Editing a nanobody against a Pseudomonas DUF4124 domain-containing protein

The target, a DUF4124 domain-containing protein from Pseudomonas: MRHWWLLLILLPLLATAEIYRWTDAKGTLHYGERPPAGAQKVDVRPQVIERDAATQAREERTERFFGARREEQAKTAVEAQQKQSSRNERCRALRSNLGTLNSGRKLYYRDDKGERVFYSDEQLSTARRKIDARLAADCA

The starting nanobody, numbered sequentially along the chain: EVQLVESGGGLVQTGDSLRLSCAASGSTFGITMHAWFRQAPGKQRELVARVILEVLANYADFAKVRFTISRDTAKQTVYLQMSSLRPEDTAVYYCAVSKSGRMYWGQGTQVTVSS

A model of the two together, with the target as the first chain:
Amino acid sequence: MRHWWLLLILLPLLATAEIYRWTDAKGTLHYGERPPAGAQKVDVRPQVIERDAATQAREERTERFFGARREEQAKTAVEAQQKQSSRNERCRALRSNLGTLNSGRKLYYRDDKGERVFYSDEQLSTARRKIDARLAADCA
Amino acid sequence: EVQLVESGGGLVQTGDSLRLSCAASGSTFGITMHAWFRQAPGKQRELVARVILEVLANYADFAKVRFTISRDTAKQTVYLQMSSLRPEDTAVYYCAVSKSGRMYWGQGTQVTVSS
Repeated sequence: MRHWWLLLILLPLLATAEIYRWTDAKGTLHYGERPPAGAQKVDVRPQVIERDAATQAREERTERFFGARREEQAKTAVEAQQKQSSRNERCRALRSNLGTLNSGRKLYYRDDKGERVFYSDEQLSTARRKIDARLAADCA
Repeated sequence: EVQLVESGGGLVQTGDSLRLSCAASGSTFGITMHAWFRQAPGKQRELVARVILEVLANYADFAKVRFTISRDTAKQTVYLQMSSLRPEDTAVYYCAVSKSGRMYWGQGTQVTVSS
């Protein structure tokens, strides 16, 4: 049932196959796809009118409007995908850093003289809390 | 292997702002620190700023107020925003990272601040 809105899109396609004309008992003229027995089939064509400049301009404005709308939707989709990818990469990096902190390995960097400088327990505890907060806020 | 390329240096006037960029390429997973160092003529290389594990920033005293280190993880780039530049900030600025206990260095970008 979550996809019933897709059926609304299909209904117009089903309604246009063939058209019949009939007159009911009151003399009222009807057109429809499901006539009573004996109804006359009609070839319902739009009346073909020679196109003028106003009609062509209106058609061109309609085409430009829907074309611009398609382009804007495509641009928005690309931007959304880029934001999603950037968010995923940030969250992947945060989870990797949390794994490094939880590995039990001693973490260090080398200073200007090549000597190991180990991070203090306080620095690592603070980093863990900040990473956990960022994961909860941005990566839930 | 990690390769680092600095950019954004140049000649500026006292009081100007400048943003340095450092693009990292190669295998960038496992980097635990990103840093900026500088070396003025005749002086030893000194730390300007670093970011540890994406979340802990440290600054040298001369940089605490005027400089900001930041990262764009998606672009694998670290920045140094420098403001209120002074002639004593004239130096070659180096990007560095620490990965698996090794330091990797860029080639440096010159910053010159004139009076």

All structures and outcomes here are computed predictions, untested by experiment.

What happens with L53->F and L56->E, both in the binder's CDR2? The pair is expected to enhance affinity greatly, and this variant becomes the parent. L53 touched the target's N97 and L101. F53 gives up a backbone hydrogen bond to N97 but also reaches L107, Y119, L124 and A127, a largely hydrophobic patch that plausibly suits an aromatic ring. E56 trades packing on the target's Q123, T126 and A127 for a salt bridge with K130. Either edit could contribute to the gain.

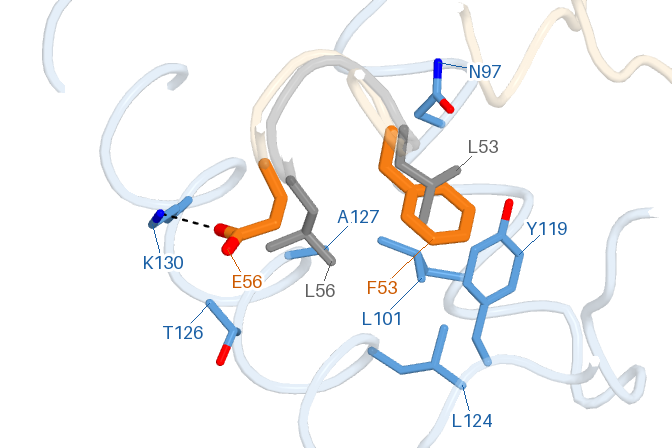
L53->F and L56->E near the target's N97, L101, Y119, L124 and K130, with old side chains gray, new ones orange and target residues blue. Throughout, dashed lines are the polar contacts of just the one model drawn; a bond that most other predictions lack is treated as absent in the text.

How does the binder fare with I52->V and F53->L? Affinity is expected to fall sharply, and the parent stays. I52 rested on the target's Y119, beside the patch covered by F53. The variant cannot be placed reliably, so its contacts are unknown, but shrinking both neighbors may leave that surface poorly covered.

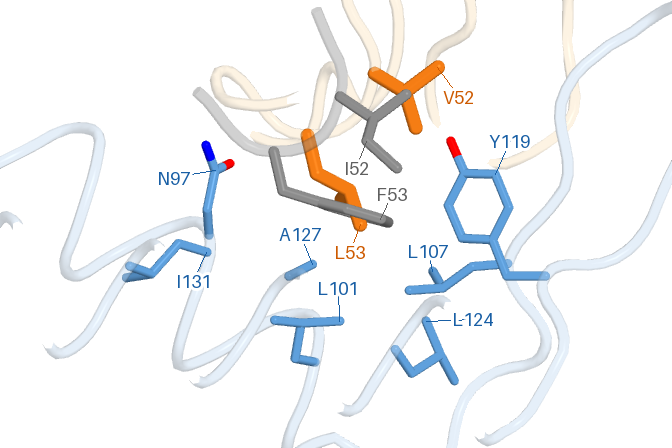
I52->V and F53->L with the target's L101, L107, Y119 and L124.

What about F29->L in CDR1, together with E56->L? These edits are expected to enhance affinity, and both are carried forward. L29 lies against the target's R92 and S96, just as F29 did. The restored L56 replaces the salt bridge with packing along the target helix at Q123, T126, A127 and K130. The salt bridge thus appears dispensable, which points to F53 as the likelier source of the earlier gain.

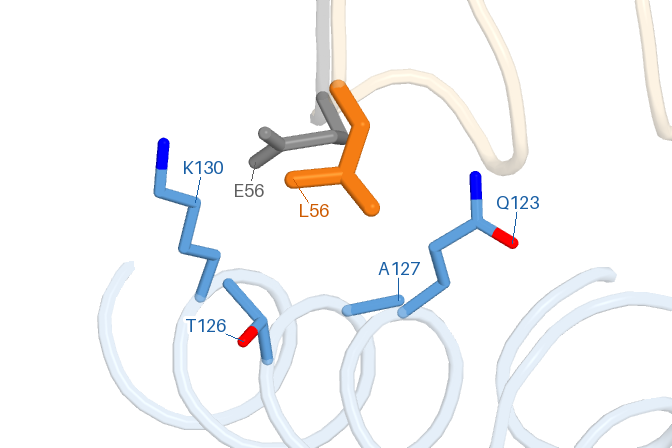
E56->L beside the target's Q123, T126, A127 and K130.

What comes of I52->E with F53->N? A large drop in affinity is expected, so neither edit is kept. The parent's I52 and F53 both meet the target's Y119, and F53 also covers L101, L107 and L124. No dependable binding position emerges for the variant. A charge and an amide would probably shed water here without finding good polar partners.

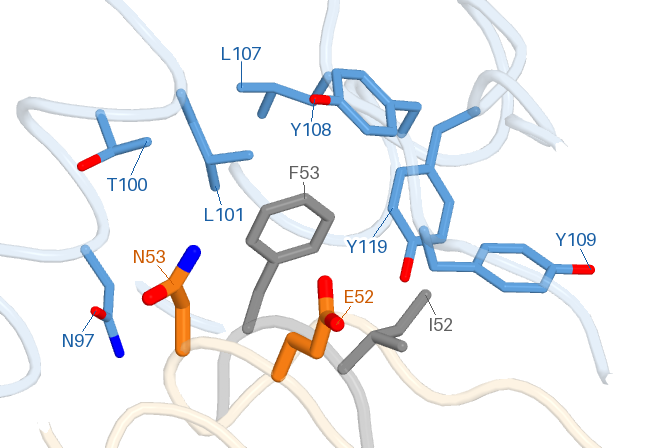
I52->E and F53->N with the target's N97, L101, L107 and Y119.

How do M33->V in CDR1 and E54->I in CDR2 affect the binder? Expected affinity is essentially unchanged, and the parent is retained. V33 touches the target's Y109, as M33 did. E54 touched the target's A93 and made a backbone hydrogen bond to R134, whereas I54 loses that bond and lies against A93, L94 and N97. Elsewhere, the binder's F37 picks up D112 and its F53 loses L107. These gains and losses may cancel.

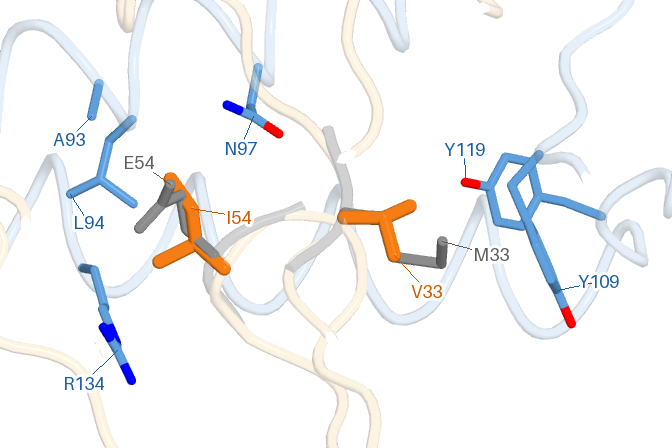
M33->V and E54->I near the target's A93, L94, N97, Y109 and R134.

What follows from V55->Y in CDR2 and G101->Q in CDR3? Together they are expected to reduce affinity greatly, and the variant is dropped. V55 sat against the target's A127, K130, I131 and R134, while the bulkier Y55 exchanges A127 for L94. The binder's Q101 replaces glycine's backbone hydrogen bond to the target's R110 with a bond to the K106 backbone and packing on Y108. The binder also loses its I31 bond to N97, its F53 contact with L107 and its E54 contact with A93. Tyrosine may be crowding the loop out of place, though this pair alone cannot show that.

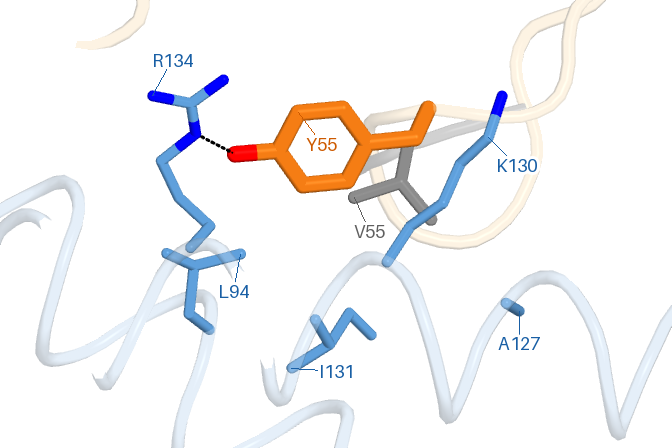
V55->Y among the target's L94, A127, K130, I131 and R134.

What is the effect of I31->H in CDR1 plus F53->H? Much weaker binding is expected, and the parent stands. I31 made a backbone hydrogen bond to the target's N97, which F53 also touches, but the variant has no trustworthy pose to compare. Histidine keeps a ring at 53, yet it is smaller and more polar, so it may suit the target's leucines poorly.

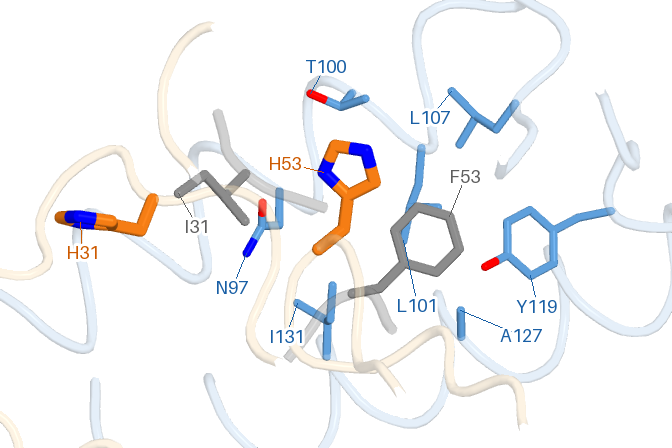
I31->H and F53->H with the target's N97, T100, L101 and L107.

How does R50->S in CDR2 work out alongside G101->Q? This combination is expected to enhance affinity and becomes the parent. R50 hydrogen-bonded to the target's Y109 and lay against it, while S50 makes no lasting contact. Q101 again swaps the R110 bond for the target's K106 backbone and Y108. The binder's I52 and N58 now reach Q123, and its R45 meets D112, although L56 loses A127 and K130. Removing the long arginine may let CDR2 settle differently. Since Q101 is acceptable here, Y55 looks the likelier cause of the loss when those two were paired.

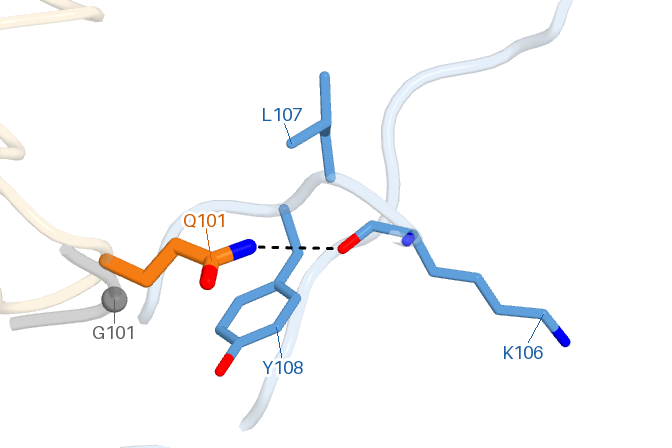
G101->Q next to the target's K106, L107 and Y108.

What do G30->N in CDR1 and I52->L do? They are expected to reduce affinity substantially and are set aside. G30 only grazed the target's S96, and N30 finds no steady partner. L52 keeps the target's Y119 but loses Q123. Although the binder's F53 gains T100, its CDR1 loses contacts from L29 to R92, I31 to N97 and T32 to T100. The loop may need glycine's flexibility, or isoleucine's shape may matter at 52.

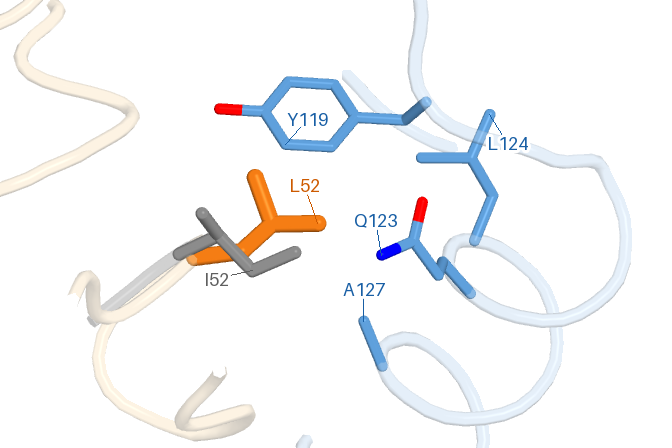
I52->L beside the target's Y119, Q123, L124 and A127.

Where do F53->I and Q101->R lead? Expected affinity falls steeply, leaving the parent in place. F53 covered the hydrophobic patch and Q101 met the target's K106 and Y108, but the new contacts cannot be modelled with confidence. Isoleucine may lack the ring's reach, and arginine may be unwelcome near the target's positively charged K106 and R110.

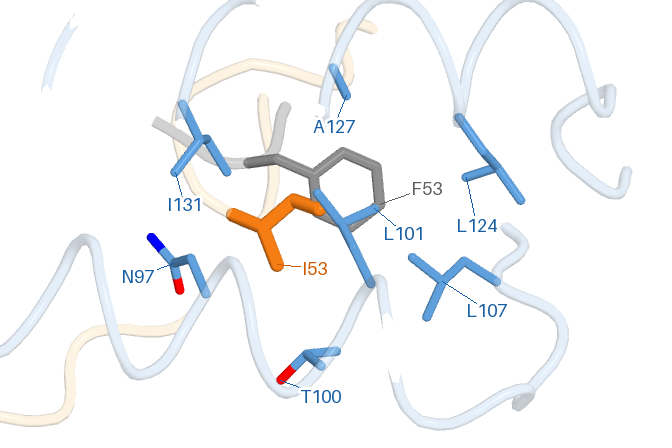
F53->I with the target's N97, L101, L107, L124 and A127.

How about M33->I with I52->T? This variant is expected to lose much of its affinity and is not adopted. M33 lay on the target's Y109 and I52 on Y119 and Q123, and the edited binder has no reliable placement. Because the similarly branched valine seemed tolerated at 33, suspicion falls more on the smaller, polar threonine at 52.

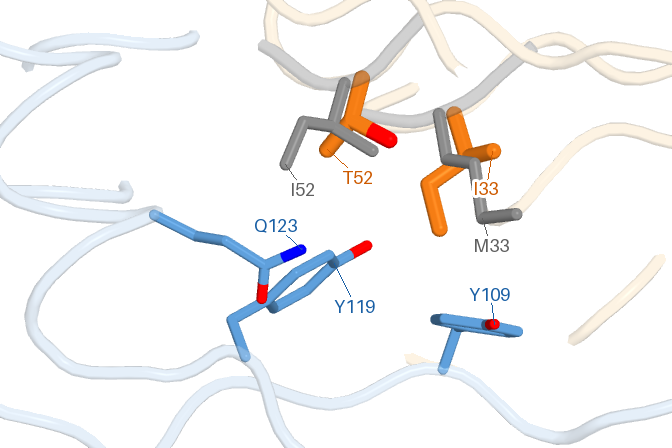
M33->I and I52->T near the target's Y109, Y119 and Q123.

What results from M33->E together with S98->E in CDR3? The pair is expected to reduce affinity severely, so the parent remains. M33 touched the target's Y109, and S98 brushed Y108 and Y109. The variant's position on the target is uncertain. Two carboxylates by these tyrosines could be costly to bury and could repel each other.

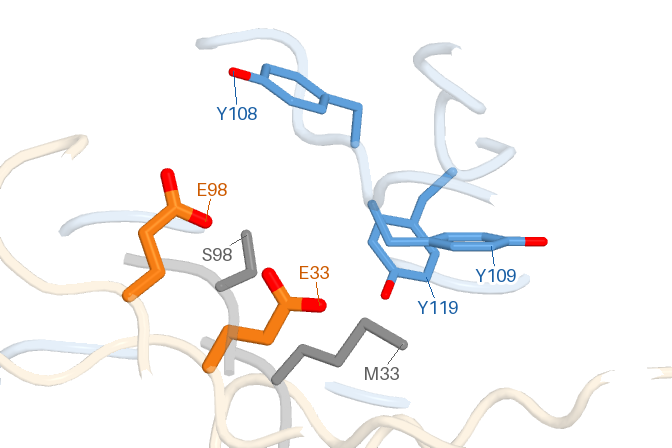
M33->E and S98->E with the target's Y108, Y109 and Y119.

What happens with L56->T and, in CDR3, M103->D? A large loss of affinity is expected, and both edits are discarded. L56 rested on the target's Q123 and T126, whereas T56 only skims T126, A127 and K130, and the binder's N58 loses its bond to Q123. D103 touches the target's R110 as M103 did, with no salt bridge despite the opposite charges. Looser helix packing and an unpaired charge may both hurt.

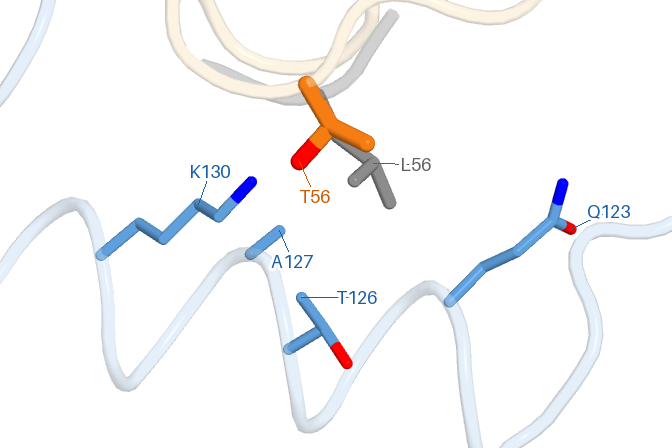
L56->T beside the target's Q123, T126, A127 and K130.

How does CDR2 respond to E54->P and L56->S? Affinity is expected to be far lower, and the parent is kept. E54 met the target's A93 and R134, and L56 met Q123 and T126, but no convincing pose is found for the variant. Proline may distort the backbone that bonded to R134, while serine offers little surface to the helix.

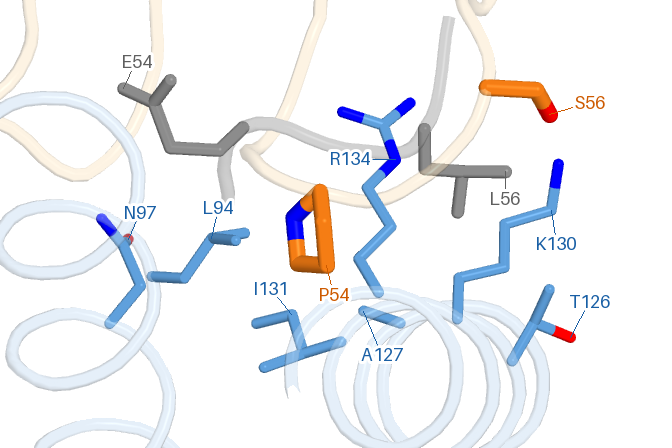
E54->P and L56->S laid onto the parent's pose, with the target's L94, T126, K130 and R134.

What do F53->L and L56->G bring? They are expected to reduce affinity greatly and are not carried forward. L53 regains the backbone bond to the target's N97 and still touches L101 and L107, but no longer reaches Y119, L124 or A127. G56 gives up Q123 and T126, and the binder's L29, I31 and T32 lose contacts too. The recovered bond apparently cannot make up for so much lost packing.

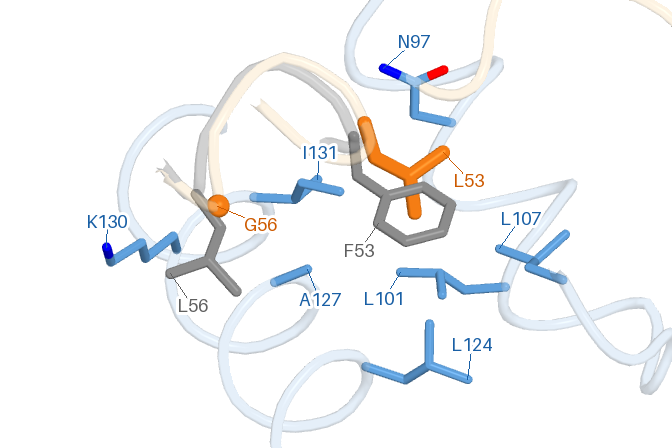
F53->L and L56->G with the target's N97, L101, L107, L124, A127 and K130.

The best design overall carries F29->L, R50->S, L53->F and G101->Q. It is expected to bind far more strongly than the start, and its interface is predicted with confidence.

Its sequence is: EVQLVESGGGLVQTGDSLRLSCAASGSTLGITMHAWFRQAPGKQRELVASVIFEVLANYADFAKVRFTISRDTAKQTVYLQMSSLRPEDTAVYYCAVSKSQRMYWGQGTQVTVSS

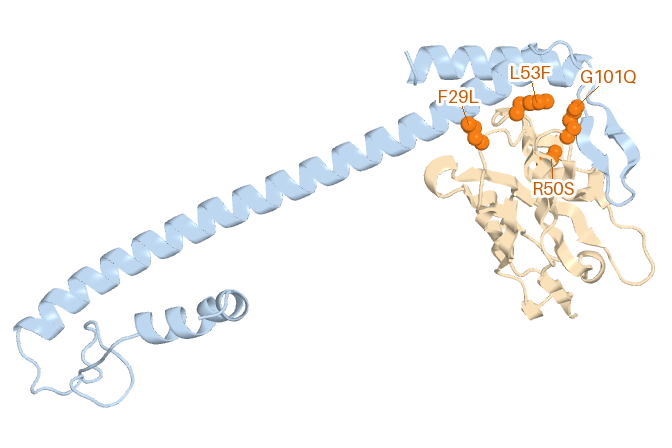
The whole final complex, with the target pale blue, the binder pale orange and side chains that differ from the start as orange spheres.

What does this target want from a binder? The predictions favor a hydrophobic CDR2 centered on F53, whose ring spans the target's N97, L101, L107, Y119, L124 and A127. Around it, they favor isoleucine at 52 on Y119 and Q123, a compact valine at 55 by I131, and leucine at 56 along the helix, where glutamate also appears workable. The binder's CDR1 adds L29 on R92 and S96, a backbone bond from I31 to N97, and a nonpolar residue at 33 on Y109. Serine at 50 is favored in combination with glutamine at 101, which meets the target's K106 and Y108.

The predictions disfavor variants with smaller or polar residues at binder positions 52 and 53, short side chains at 56, proline at 54, tyrosine at 55, arginine at 101, or acids at 33, 98 and 103. Every edit came in a pair, so these preferences for single positions remain inferences.